Designing a minibinder for the C2 domain of human synaptotagmin-15B

This site asks a binder to accommodate several kinds of chemistry within a small area. A target strand offers backbone hydrogen bonds and a mix of polar and nonpolar side chains, while the adjoining loop places charged groups close to hydrophobic ones. The starting binder, 63 residues long, pairs its fifth strand with that target strand and also reaches the loop. Structures and binding outcomes here are in silico predictions from a model of the interface, not measurements.

Target sequence: CLGRLWFSVEYEQEAERLLVGLIKAQHLQAPSETCSPLVKLYLLPDERRFLQSKTKRKTSNPQFDEHFIFQVSSKTITQRVLKFSVYHVDRQRKHQLLGQVLFPLKNETLVGDCRRVI

Starting binder: ELRFTLPGGTLTIERAVDDDPPDDPFYRFTFDADDPPIRIILKIYLDKNGNIDSWQEQIQPLN

Mutations are always in the binder. Each step is made on, and compared with, the working design, meaning the best one so far.

Step 1. E to M at position 57 is predicted to be helpful. Both residues, in the fifth strand, pair their backbone with target I69 and lie against its side chain. Methionine may be the better neighbor for isoleucine because it brings no charge. Binder W55 also gains packing on target R17 and I69, and binder D23 forms a salt bridge with target R48. M57 enters the working design.

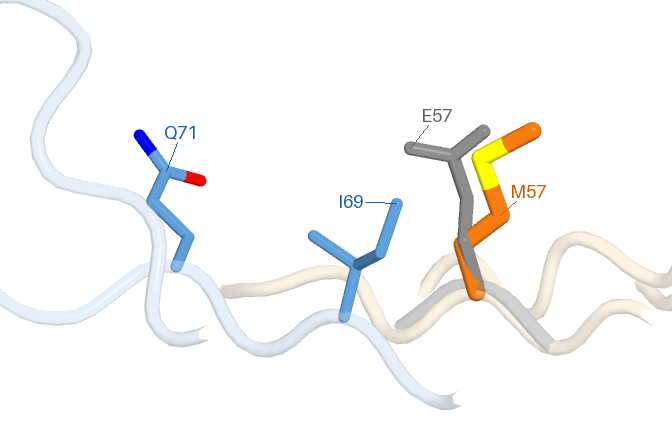
E to M at position 57 beside target I69 and Q71, with the old side chain gray, the new one orange and target residues blue. Each close-up shows one of several predicted models, with close polar atoms joined by dashes; the text goes by what most predictions agree on, which may be fewer bonds.

Step 2. With Q to K at position 56 and L to F at position 62, predicted affinity falls sharply. The variant has no reliable modelled pose. Binder Q56 rested on target L51 and F70, while L62, in the tail, only grazed target K54. A positive charge probably suits that hydrophobic patch poorly, though the two mutations cannot be separated. Neither is kept.

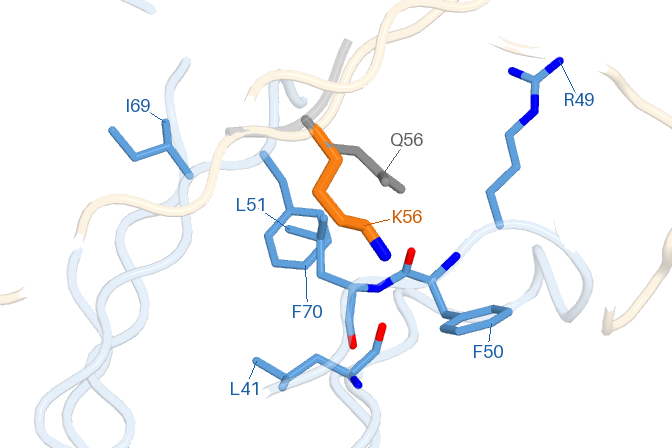
Q to K at position 56, overlaid on the earlier pose, with target R49, F50, L51 and F70.

Step 3. Y to R at position 45 and S to A at position 54 are together predicted to be very damaging. The model cannot place this binder with confidence. Both original residues met target R49, Y45 by packing from the fourth strand and S54 by a hydrogen bond. Repulsion between arginines is a plausible cause, but neither mutation is tested alone. Both are dropped.

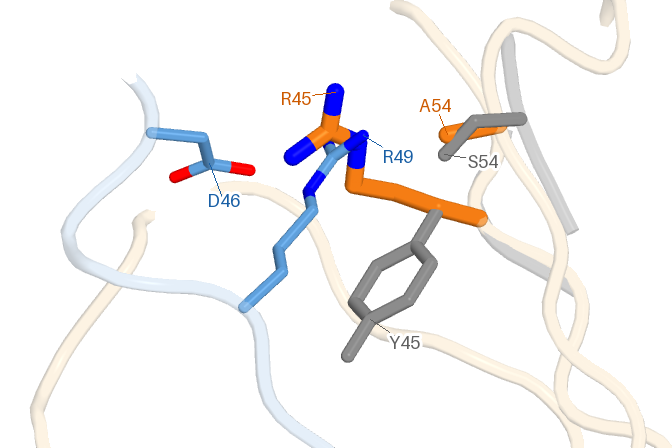
Y to R at position 45 and S to A at position 54, overlaid on the earlier pose, near target D46 and R49.

Step 4. P to Y at position 21 ranks better. The loop proline had no persistent target contact, whereas tyrosine lies against target R48 and hydrogen-bonds to the backbone of target E47. Binder Q56 trades target F70 for packing and a backbone hydrogen bond at target R49, and the D23 salt bridge disappears. Removing proline may let the loop settle against R48. Y21 is carried forward.

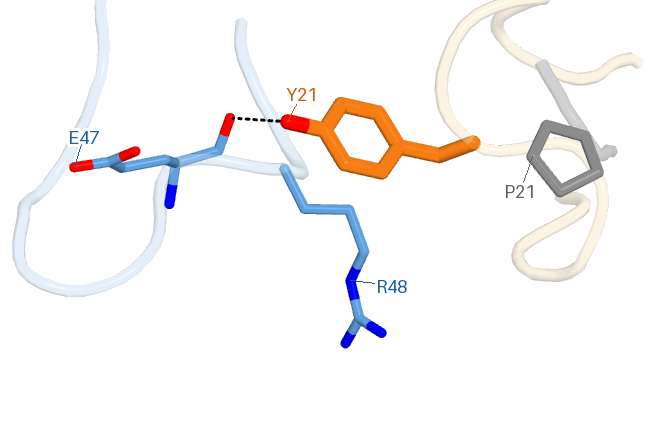
P to Y at position 21 near target E47 and R48, with the old binder overlaid on the new pose.

Step 5. D to E at position 24, with L to I at position 62, is predicted to weaken binding greatly. Glutamate keeps the loop aspartate's salt bridges to target R48 and R49, although its packing moves from R48 to R49. Position 62 still only brushes target K54. These small shifts do not explain so large a loss. The working design stands.

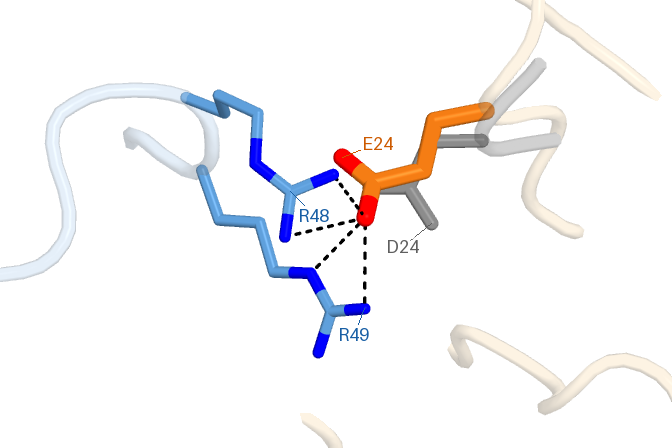
D to E at position 24 with target R48 and R49.

Step 6. Predicted affinity rises with S to Y at position 54 and Q to M at position 56. Position 54 gives up its hydrogen bond to target R49, instead packing on target Q71 and bonding to its backbone. M56 loses glutamine's hydrogen bond to the R49 backbone but spreads across target R49, F50, L51 and F70, and binder Q58 now touches L51 too. A flexible nonpolar chain seems well matched to this patch, although the gain belongs to the pair. Both are kept.

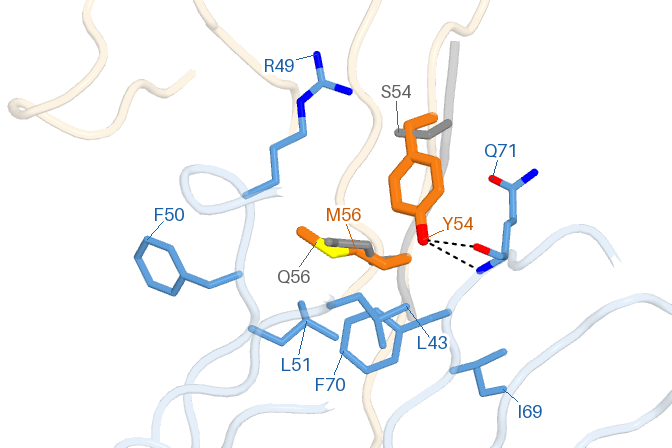
Q to M at position 56 and S to Y at position 54 among target R49, F50, L51, F70 and Q71.

Step 7. The combination of I to V at position 59 and Q to Y at position 60 ranks worse. Valine preserves the backbone pairing with target H67. Y60 still lies on target K54 and E66 but lacks glutamine's hydrogen bond to E66, and binder P61 loses its backbone hydrogen bond to K54 and its packing on target D65. The bulky ring may unsettle this polar end of the interface. Neither mutation stays.

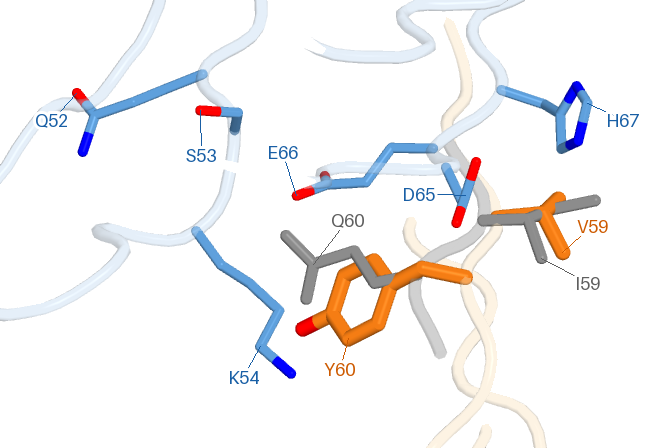
Q to Y at position 60 and I to V at position 59 near target K54, D65, E66 and H67.

Step 8. Y to L at position 54 is predicted to be harmless, with essentially no change. Leucine leaves target Q71 and rests on target R49, while binder P61 slips off target D65. The tyrosine's contacts thus appear replaceable, which indirectly points to M56 as the main contributor in step 6. The working design retains Y54.

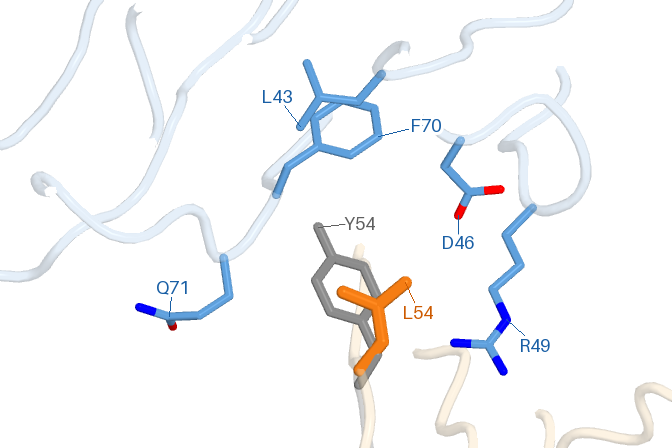
Y to L at position 54 with target R49, F70 and Q71.

Step 9. M to F at position 56 and Q to H at position 60 are predicted to be very harmful together. Phenylalanine reaches the same target residues as methionine, but H60 does not hydrogen-bond to target E66. Binder Q58 also loses target L51, and P61 loses target D65. A rigid ring at 56 may fit less well, or the missing bond may matter, as step 7 hinted. Both are discarded.

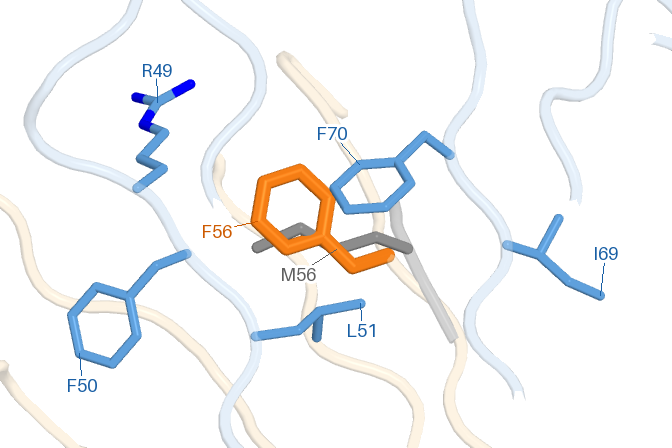
M to F at position 56 against target R49, F50, L51 and F70.

Step 10. Y to M at position 21 leaves predicted affinity about level. In the working design, tyrosine now only packs on target R48, and methionine does likewise. An aromatic ring therefore seems unnecessary here. Y21 remains.

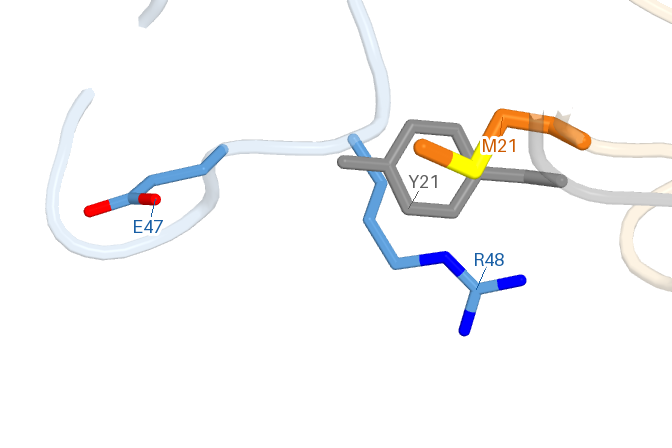
Y to M at position 21 beside target E47 and R48.

Step 11. Q to A at position 58, with I to Y at position 59, is predicted to strengthen binding. Alanine keeps contact with target F68 but surrenders packing on target L51 and hydrogen bonds to target E66 and the Q52 backbone. Binder Q60 takes over the Q52 bond, and P61 adds packing on E66. Y59 maintains backbone pairing with target H67 while covering H67 and I69, as binder M57 loses its packing on I69. The broad ring and the room freed by alanine could both contribute. Both mutations join the working design.

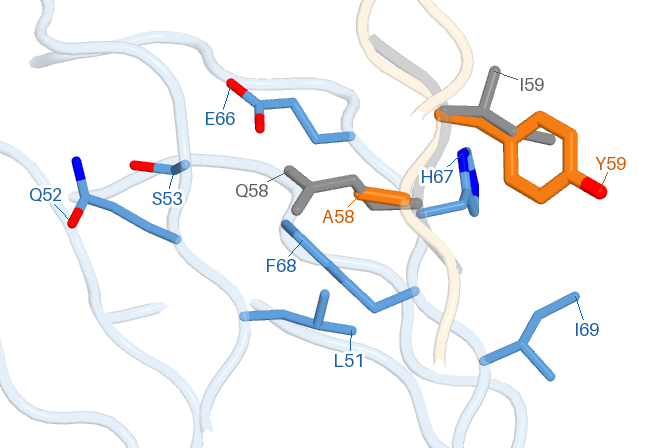
Q to A at position 58 and I to Y at position 59 with target Q52, E66, H67, F68 and I69.

Step 12. D to E at position 24 and A to S at position 58 rank far worse. E24 engages target R49 but leaves R48, which pairs with binder D23 instead. Serine still touches target F68. Although binder Y21 regains its bond to target E47, binder Y59, Q60 and P61 lose contacts with target I69, Q52 and D65, respectively. E24 also featured in step 5, so its extra length is suspect, but a hydroxyl beside F68 may be costly too. Neither is adopted.

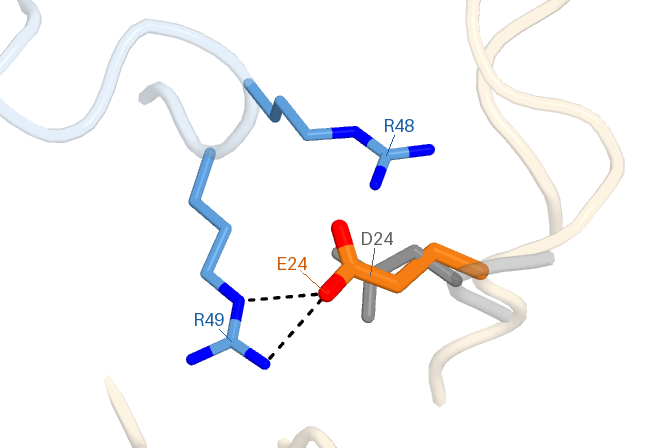
D to E at position 24 near target R48 and R49.

Step 13. M to V at position 57 is predicted to be tolerated, without clear gain. Backbone pairing with target I69 persists. Binder W55 loses its packing on I69, while Y21 bonds to the backbone of target E47. Taken with step 1, this suggests that being nonpolar matters more here than exact shape. M57 stays.

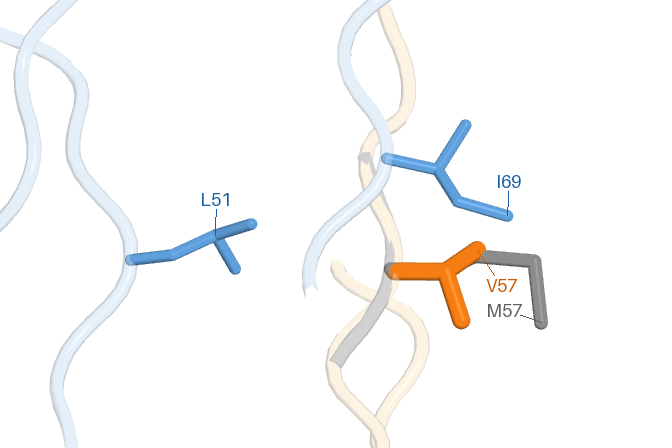
M to V at position 57 with target L51 and I69.

Step 14. Predicted affinity falls with D to W at position 24 and A to V at position 58. Tryptophan lies on target R48 but cannot form the salt bridges to R48 and R49. Valine still meets target F68, and binder Y59 loses its packing on target H67. Binder Y21, Y54 and M57 gain contacts with target E47, R49 and I69, respectively, apparently without compensating. Lost charge pairing or crowding at 58 could be responsible. The working design is unchanged.

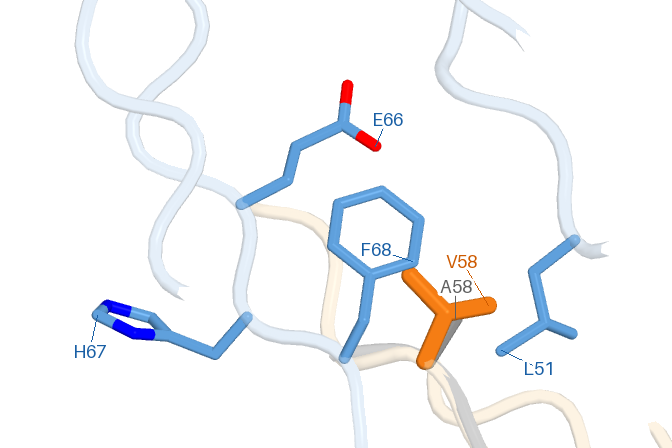
A to V at position 58 among target L51, E66, H67 and F68.

Step 15. Y to A at position 21, with D to E at position 53, ranks about the same. Even alanine touches target R48, E53 preserves the salt bridge to target R49, and binder D23 pairs with R48. The benefit in step 4 may therefore owe more to losing proline than to gaining tyrosine. Neither mutation is carried forward.

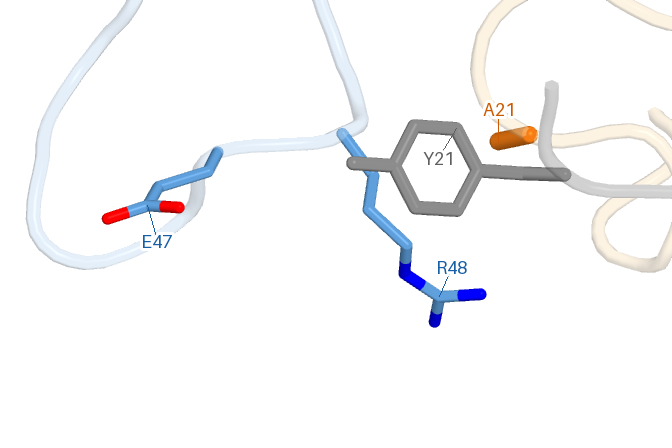
Y to A at position 21 next to target E47 and R48.

Step 16. D to W at position 24 and M to K at position 56 are predicted to weaken binding severely. No dependable pose emerges. The pair removes the acid facing target R48 and R49 and puts a charge where methionine covered target F50, L51 and F70. W24 still allowed a pose in step 14, whereas both variants with K56 lack one, which casts suspicion on lysine. Both are set aside.

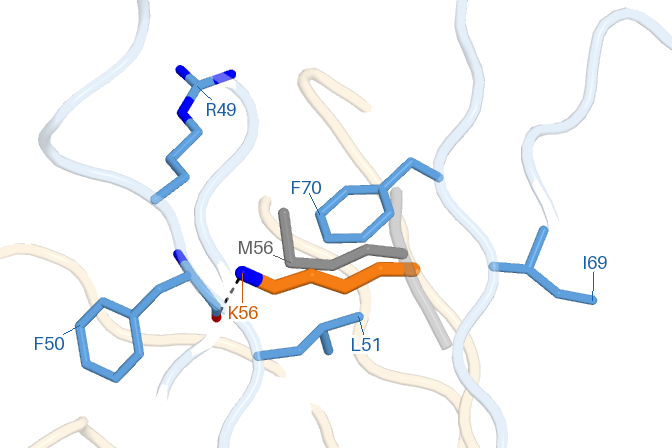
M to K at position 56, overlaid on the earlier pose, with target R49, F50, L51 and F70.

Step 17. W to F at position 55 is predicted to be roughly neutral. Tryptophan packs on target R17, I69 and Q71 and hydrogen-bonds to Q71, while phenylalanine keeps only the Q71 packing. The contacts do not explain why this costs so little. W55 is retained.

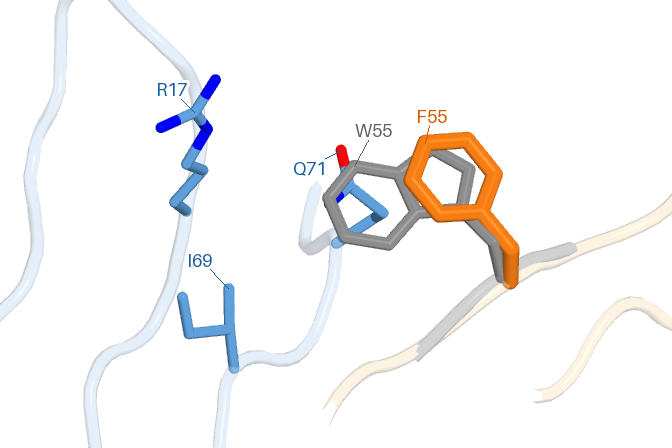
W to F at position 55 with target R17, I69 and Q71.

The best design overall is the one from step 11, carrying Y21, Y54, M56, M57, A58 and Y59. It ranks far better than the start, and its interface is predicted with confidence.

Final binder: ELRFTLPGGTLTIERAVDDDYPDDPFYRFTFDADDPPIRIILKIYLDKNGNIDYWMMAYQPLN

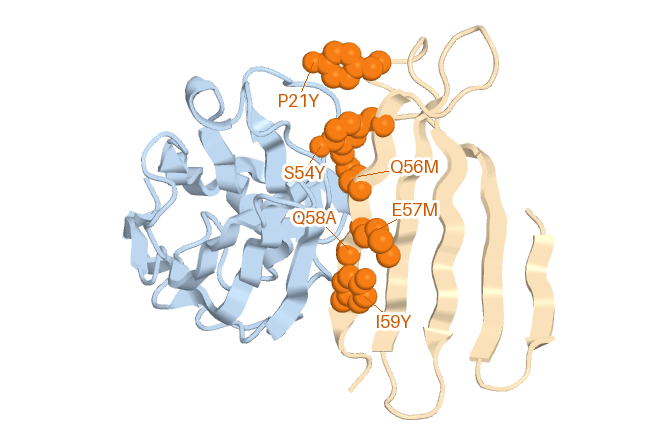
The final complex, with the target pale blue, the binder pale orange and side chains that differ from the start as orange spheres.

For this target, the predictions favor a binder strand whose positions 57 and 59 pair by backbone with target I69 and H67. The preferred side chains are methionine at 56 over target F50, L51 and F70, a nonpolar residue at 57, and alanine at 58 against target F68 combined with tyrosine at 59. Glutamine at 60 supplies hydrogen bonds to target Q52 and E66.

At the target's R48 and R49, the predictions favor aspartate at binder position 24, with either acid at 53 and tyrosine retained at 45. There is latitude at 21 (tyrosine, methionine or alanine rather than proline), 54 (tyrosine or leucine) and 55 (tryptophan or phenylalanine).

The models argue against lysine or phenylalanine at 56, arginine at 45, glutamate or tryptophan at 24, serine or valine at 58, and rings at 60. Each of these warnings comes from paired mutations, so the blame on any single residue remains an inference.